A helical minibinder against a DUF5678 domain

A tryptophan on one of the target's helices offers a broad aromatic surface to an approaching protein. The target is a DUF5678 domain-containing protein from the TACK group, and the sequence used may be just one domain of it. The binder is a 94-residue minibinder that meets it with its second and third helices. All structures and binding effects described here are computed, and none is measured.

Target sequence: MSAVRDLLEYRRARLWFINNKERIRGSFSGKYVAILGERVIDNDSDKFLLIQRLWSRGIFPGPVLIERVD

Starting binder: DKLKDKLKDLEKKDKGSSDSKKDRIIFIGAMGERFNRFMKRLEDSLKKLKEKAKKNKKDDETKEDIKELKKFIKDYKDQKKDFYEEPKEVKKAQ

Folding the sequences together gives this model.
Amino acid sequence: MSAVRDLLEYRRARLWFINNKERIRGSFSGKYVAILGERVIDNDSDKFLLIQRLWSRGIFPGPVLIERVD
Amino acid sequence: DKLKDKLKDLEKKDKGSSDSKKDRIIFIGAMGERFNRFMKRLEDSLKKLKEKAKKNKKDDETKEDIKELKKFIKDYKDQKKDFYEEPKEVKKAQ
Repeated sequence: MSAVRDLLEYRRARLWFINNKERIRGSFSGKYVAILGERVIDNDSDKFLLIQRLWSRGIFPGPVLIERVD
Repeated sequence: DKLKDKLKDLEKKDKGSSDSKKDRIIFIGAMGERFNRFMKRLEDSLKKLKEKAKKNKKDDETKEDIKELKKFIKDYKDQKKDFYEEPKEVKKAQ
């Protein structure tokens, strides 16, 4: 598995988050979101619980972006 | 099975604000090797990109990839740091 693929997927998630921030805020204000590719794949108000679930699913660590939605 | 027993003991002693630190320590212990392997893969790739950029100084795409990979690595180092230090959710629980 190439780190270049991970970098590209992580960049894709970050750009998507930036470009869709208002729409994401409408659904997830006050929560942490996990973004893979161009989708919110999970969310939680508790960042630790979010990451723990992602880890158990084999998604964390990886090209998943985790951001707090203000 | 020893990890399961330790989790059960911590669950039984779940009293107050220290819970998130205990859960975090257990999670970091279980996550450690997989996280370290992932980070090593990113660091090795960064090294390779830096070597590529030295060989071709006109390769702007590689220079941009280096910048972005550094940020990716920093984001993940910051995630690990958050787990070792005072969690933000503990502060909210006051």

The site includes the target's Trp55 and Phe48, a loop from Phe60 to Pro63, and a helix bearing Leu7, Tyr10, Arg11 and Arg14. Every mutation is made in the binder, on the running best, which is initially the starting sequence.

The first design puts leucine in place of Phe72, which rests against the target's Asp6, Leu7 and Tyr10, and glutamine in place of Glu89, which has no lasting contact. It ranks lower, and the binder cannot be placed reliably. The lost aromatic ring is the likelier cause, though the mutations are not separated.

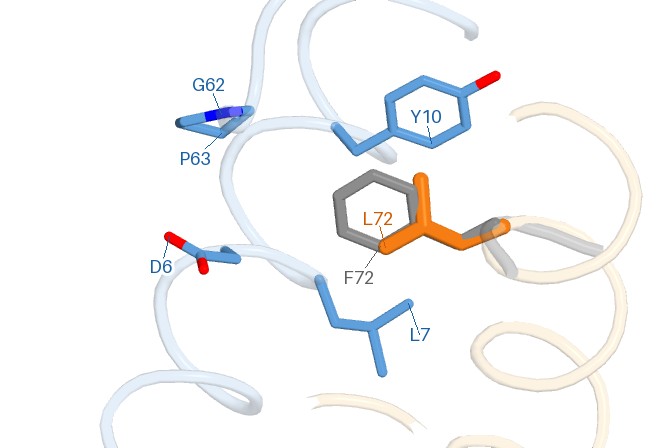
Leucine (orange) in place of Phe72 (gray), with the target's Asp6, Leu7 and Tyr10 in blue. Here and below, any dashes link polar atoms that lie close in one sampled model; the text follows the consensus of the predictions, so the two can differ.

Next comes phenylalanine in place of Arg24, which lies against the target's Phe48. Predicted affinity falls. Pairing aromatic rings seems reasonable, but the binding geometry becomes uncertain and offers no explanation.

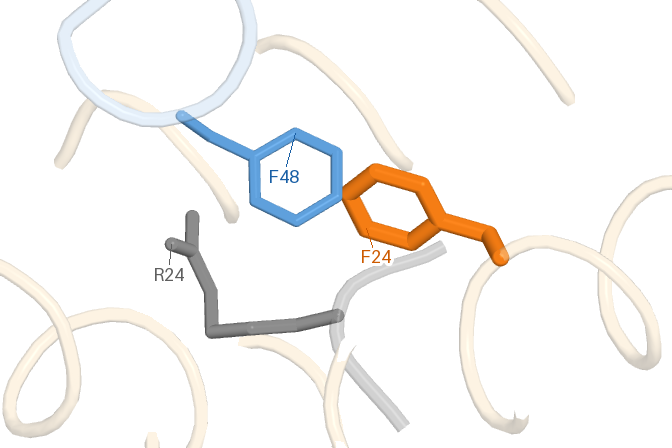
Phenylalanine in place of Arg24, laid onto the earlier pose beside the target's Phe48.

Aspartate in place of Glu68 shortens a side chain that both leans on the target's Arg11 and forms a salt bridge with it. This design ranks higher and becomes the running best. Asp68 keeps the bridge without the packing, perhaps holding the charge in position with less flexibility to give up.

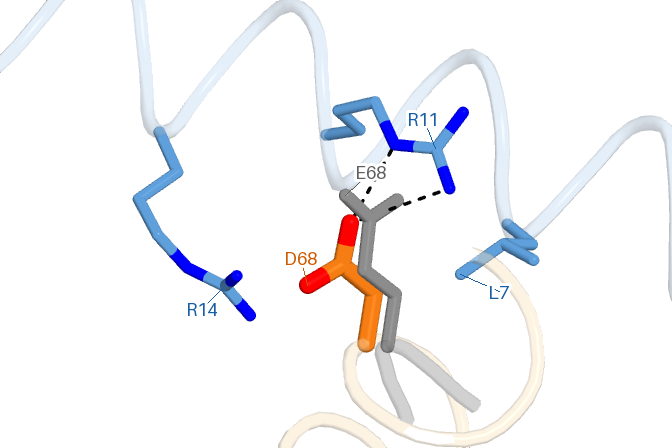
Aspartate in place of Glu68, near the target's Leu7, Arg11 and Arg14.

Asparagine in place of Asp5 and arginine in place of Glu86 alter residues with no regular partner on the target. Predicted affinity is essentially unchanged, and the running best stands. Neither new side chain finds a partner.

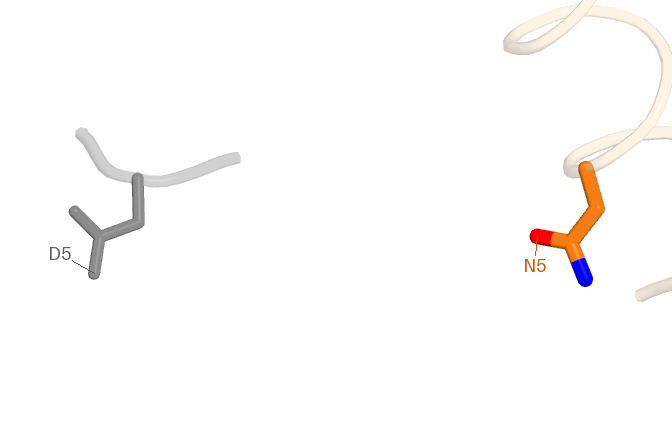
Asparagine in place of Asp5, with the old binder laid onto the new pose and no target residue near enough to draw.

The binder's Asp65 sits against the target's Leu7 and pairs with Arg11. Glutamate in place of Asp65 is predicted to destabilize the complex. The longer acid only grazes both residues, suggesting that reach matters here as well as charge.

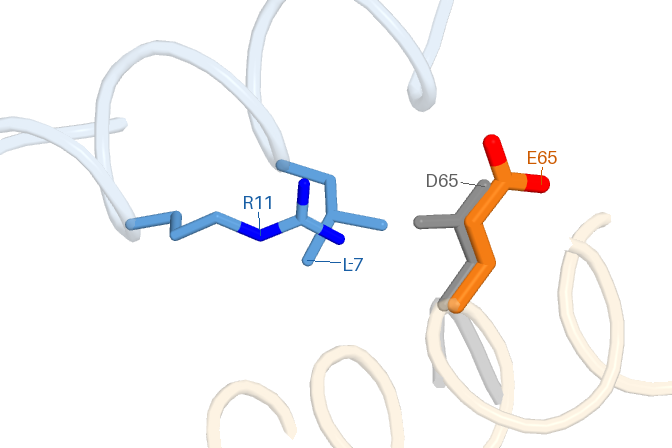
Glutamate in place of Asp65, beside the target's Leu7 and Arg11.

Another design combines asparagine in place of Arg34, methionine in place of Phe38, isoleucine in place of Glu64 and histidine in place of Asp65. Arg34 lies on the target's Trp55 and hydrogen-bonds to its backbone and that of Phe60, while Phe38 covers Pro61 and Gly62. Glu64 brushes Arg11, the partner of Asp65. The design ranks far lower, with no dependable docking arrangement, and the loss cannot be assigned to one mutation.

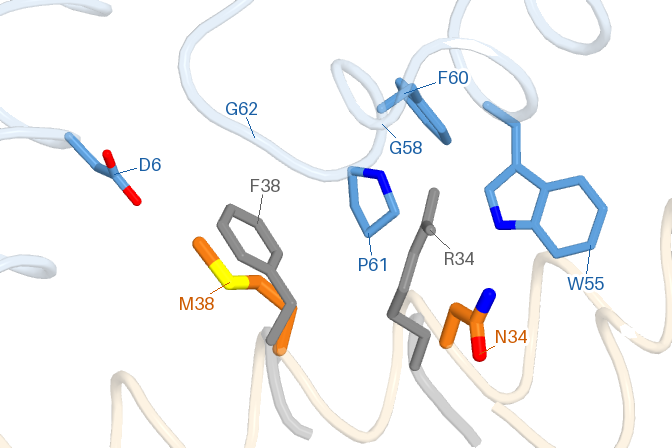
Asparagine in place of Arg34 and methionine in place of Phe38, near the target's Trp55, Phe60, Pro61 and Gly62.

Lysines in place of Arg24 and Phe38 come with aspartate in place of Lys71 and isoleucine in place of Phe72. The old residues touch, respectively, the target's Phe48, the loop at Pro61, Arg14 and the patch around Tyr10. Predicted affinity falls sharply, and the binder's position is unresolved. An acid might suit Arg14, but the loss of both phenylalanines could easily hide any benefit.

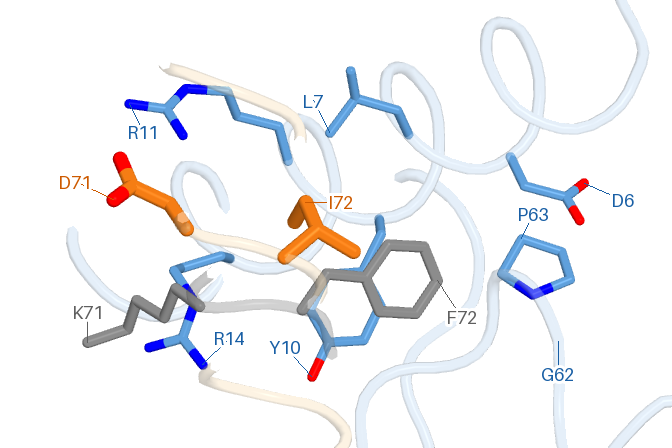
Isoleucine in place of Phe72 and aspartate in place of Lys71, near the target's Leu7, Tyr10 and Arg14.

The following design has isoleucine in place of Phe35, serine in place of Arg41, glutamate in place of Lys71 and valine in place of Phe72. Phe35 lies on the target's Phe60 and Pro61, Arg41 bonds to Ser2 and Asp6, and the other two face Arg14 and the Tyr10 patch. The set is predicted to destabilize the complex greatly. Ile35 retains only Phe60 and Val72 only Tyr10, while Ser41 and Glu71 engage nothing consistently. The losses probably add up.

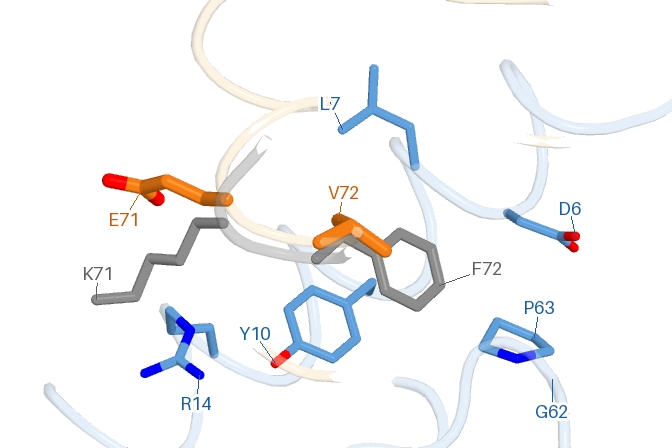
Valine in place of Phe72 and glutamate in place of Lys71, near the target's Tyr10 and Arg14.

Leucine in place of Lys8, away from the interface, accompanies alanine in place of Phe35, which covers the target's Phe60 and Pro61. The pair ranks much lower. Leu8 stays out of contact, Ala35 scarcely reaches Pro61, and the binder's Tyr76 and Gln79 lose hydrogen bonds. The ring at 35 probably helps seat the loop for its neighbors.

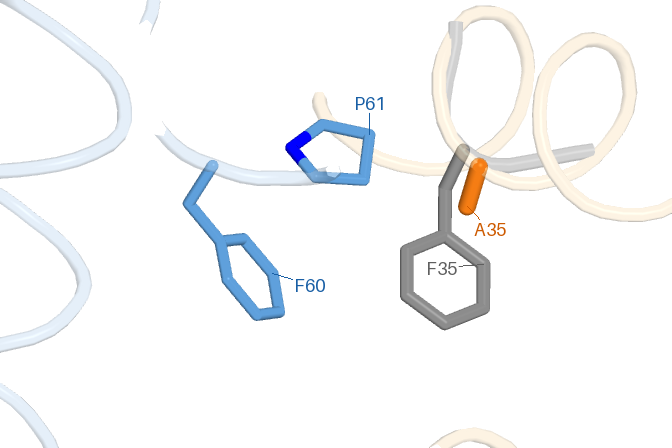
Alanine in place of Phe35, beside the target's Phe60 and Pro61.

Alanine in place of Phe38 and threonine in place of Phe72 exchange the rings lying on the target's Pro61 and Tyr10. Predicted affinity falls steeply, and no trustworthy complex emerges. Such small side chains presumably leave too little nonpolar surface to bury.

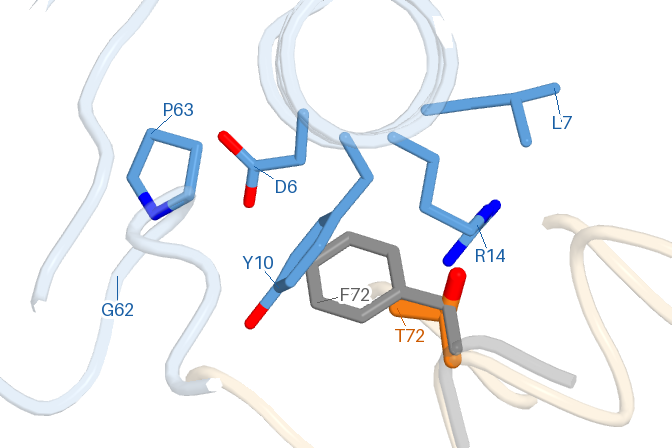
Threonine in place of Phe72, near the target's Asp6, Leu7 and Tyr10.

Asparagine in place of Lys2 changes a first-helix residue that does not engage the target. The design ranks about level and is not kept. Asn2 is equally uninvolved.

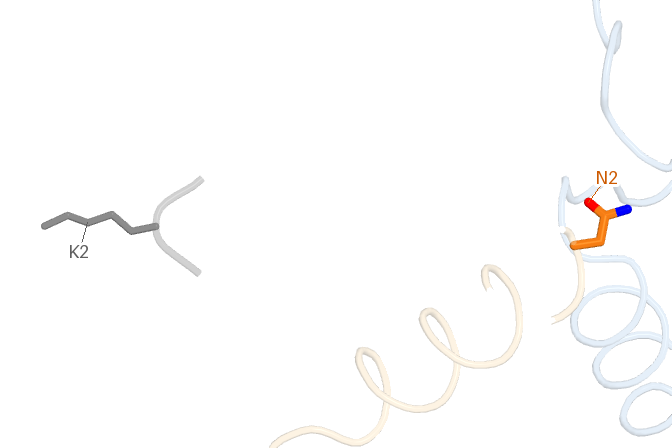
Asparagine in place of Lys2, with the old binder laid onto the new pose and no target residue within drawing range.

Serine in place of Asp1, aspartate in place of Asn56, and leucines in place of Tyr76 and Pro87 arrive together. Only Tyr76 has steady contacts, lying on the target's Phe60 and Pro61 and hydrogen-bonding to the backbone of Gly62 and Val64. The combination is predicted to stabilize the complex, and all four mutations are carried forward. Leu76 keeps the packing without the hydrogen bonds, and Leu87 reaches the target's Phe48. The binder's Leu42 now meets Ala3, and its Phe72 meets Gly62. A closer nonpolar fit or the removal of a helix-disrupting proline could help, but neither is isolated.

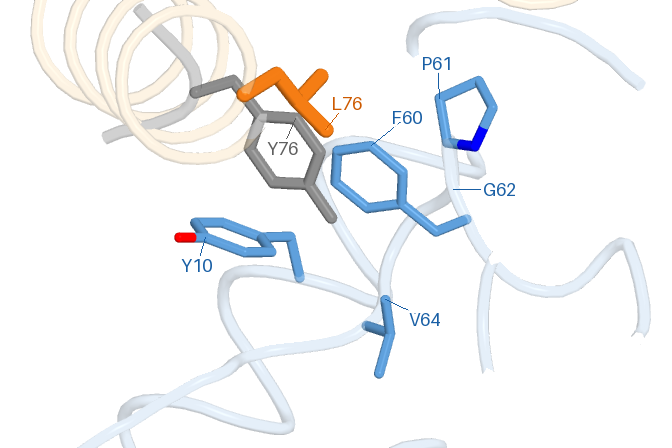
Leucine in place of Tyr76, beside the target's Phe60, Pro61, Gly62 and Val64.

Arginine in place of Asp75 reverses the charge of a residue that contacts and hydrogen-bonds to the target's Tyr10 and forms a salt bridge with Arg14. It ranks far lower. Arg75 instead bonds to the target's Glu67 and the backbone of Ile66, while the binder's Phe35 and Phe72 lose some packing. The new bonds apparently cannot repay the loss of an acid beside Arg14.

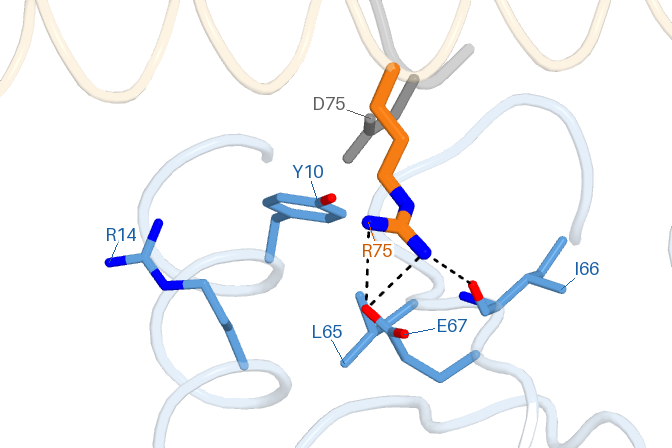
Arginine in place of Asp75, among the target's Tyr10, Arg14, Ile66 and Glu67.

By now the binder's Phe72 spans the target's Asp6, Leu7, Tyr10, Gly62 and Pro63. With glycine in place of Phe72, predicted affinity falls a long way. Gly72 hardly meets Leu7, the binder shifts, and its Arg41 and Asp65 lose their salt bridges. The ring seems to anchor this region, although glycine may also weaken the helix.

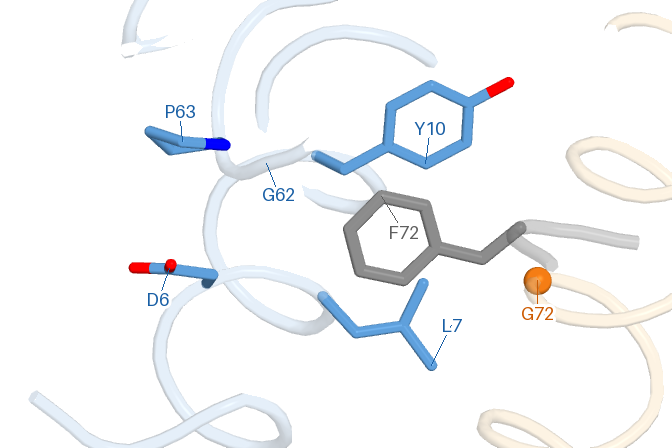
Glycine in place of Phe72, facing the target's Leu7, Tyr10, Gly62 and Pro63.

Isoleucine in place of that same Phe72 is paired with histidine in place of Glu86, which now touches the target's Phe48. This is predicted to destabilize the complex severely. His86 keeps its contact, but Ile72 reaches only Leu7 and Tyr10. Hydrophobicity alone seems insufficient without a ring that extends to the loop.

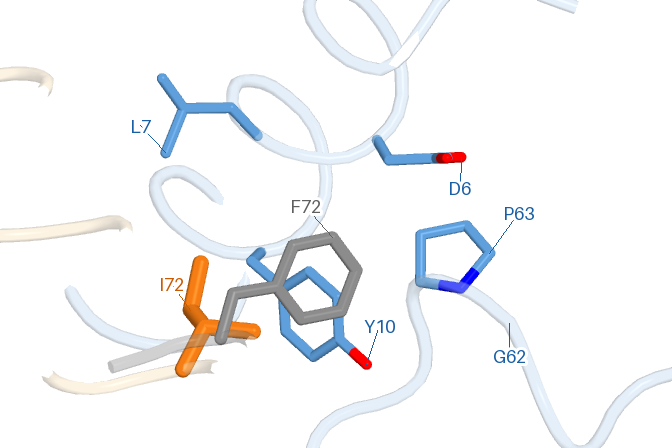
Isoleucine in place of Phe72, with the target's Leu7, Tyr10, Gly62 and Pro63.

Phenylalanine in place of Leu42 enlarges the side chain resting on the target's Ala3. The design ranks much lower, and its placement becomes doubtful. Crowding is plausible, but no reliable contacts are available to show it.

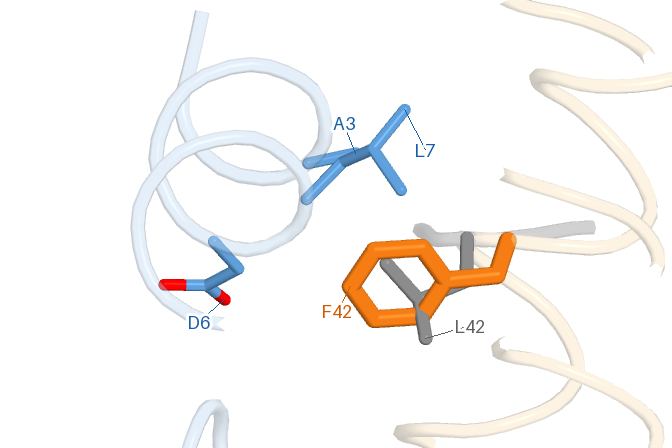
Phenylalanine in place of Leu42, near the target's Ala3, Asp6 and Leu7.

Methionine in place of Phe83 alters a contact with the target's Phe48, Ile51, Gln52 and Trp55. Predicted affinity holds about steady, so Phe83 stays. Met83 keeps Phe48 and Ile51, and the binder's Phe27 picks up Phe48 and Gln52, perhaps compensating.

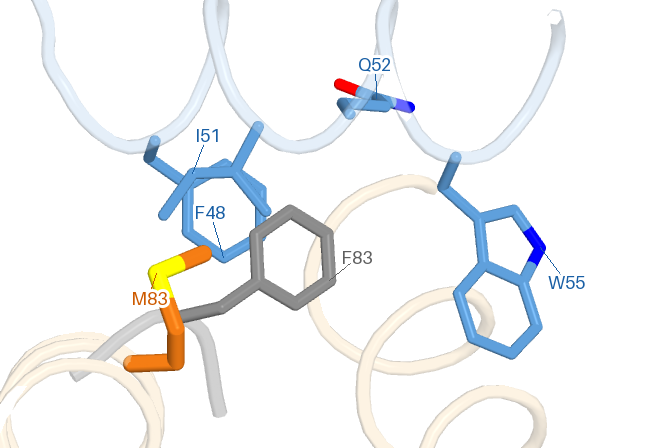
Methionine in place of Phe83, against the target's Phe48, Ile51, Gln52 and Trp55.

Glutamate in place of Arg34, which now only skims the target's Gly58 and Pro61, comes with arginine in place of Glu86, beside Phe48. Predicted affinity rises, making this the running best. Glu34 settles on Pro61, the binder's Phe35 gains Trp55, and Arg86 adds a salt bridge with the target's Asp46. Arg86 made no evident difference earlier, when that position was out of contact, so its value may depend on the surrounding fit. Glu34 could equally be responsible.

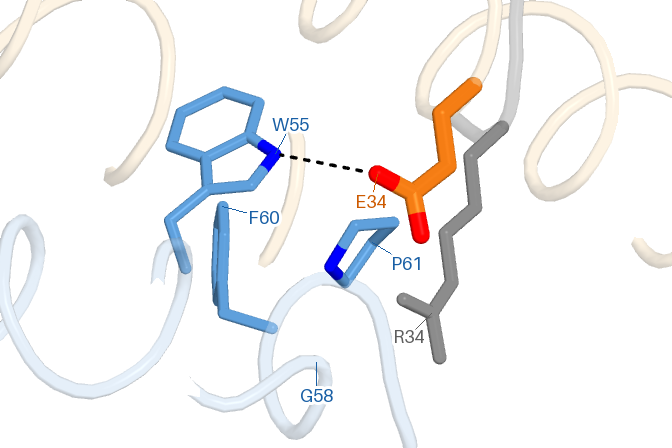
Glutamate in place of Arg34, near the target's Trp55, Gly58, Phe60 and Pro61.

Threonine in place of Lys4, clear of the target, joins serine in place of Met31, which lies on the target's Trp55. The design ranks about the same and is not adopted. Ser31 touches and hydrogen-bonds to Trp55, but the binder shifts and Glu34 leaves Pro61, a possible even trade.

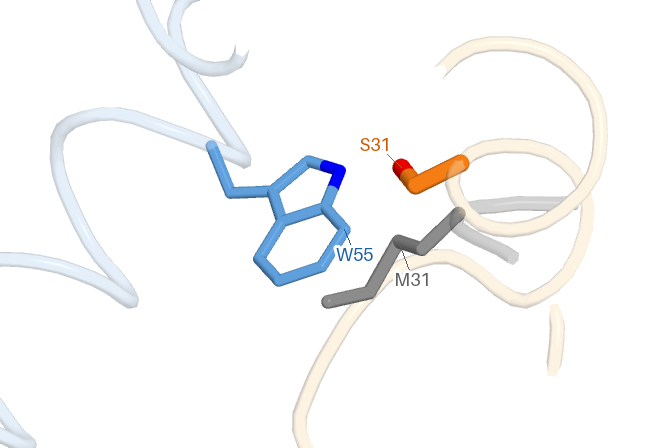
Serine in place of Met31, beside the target's Trp55.

The best design overall is the one that introduced Glu34 and Arg86, and it also carries Ser1, Asp56, Asp68, Leu76 and Leu87. It ranks far higher than the start, and its interface is predicted with confidence.

Final binder: SKLKDKLKDLEKKDKGSSDSKKDRIIFIGAMGEEFNRFMKRLEDSLKKLKEKAKKDKKDDETKEDIKDLKKFIKDLKDQKKDFYERLKEVKKAQ

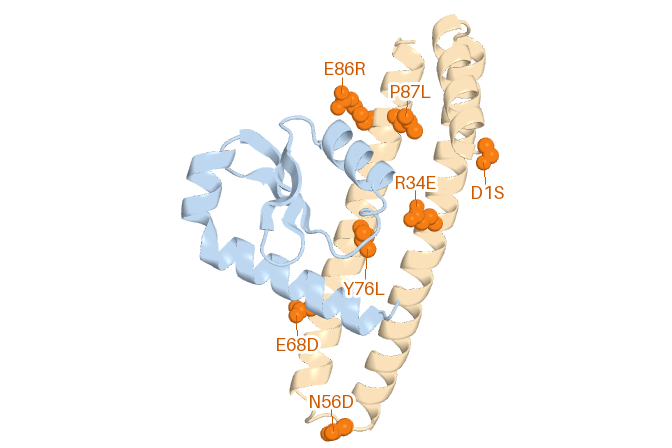
The final complex, with the target pale blue, the binder pale orange and side chains that differ from the start as orange spheres.

The predictions favor an aromatic core with well-placed charges around it. The binder's Phe72 links the target's Tyr10 patch to the loop, and every design that replaces it ranks lower. Phe35 and Phe38 appear to be needed over that loop, although neither is mutated alone, and leucine serves beside them at 76. Near the target's Phe48 and Trp55 there is more latitude: binder position 83 accepts phenylalanine or methionine, 31 accepts methionine or serine, and Leu87 adds nonpolar contact.

Among the binder's charges, the predictions favor short aspartates at 65 and 68 for the target's Arg11, and aspartate at 75 for Tyr10 and Arg14. Glu34 and Arg86 are supported as a pair. They disfavor shrinking the central rings, lengthening Asp65, making position 75 positive, and putting phenylalanine at 24 or 42.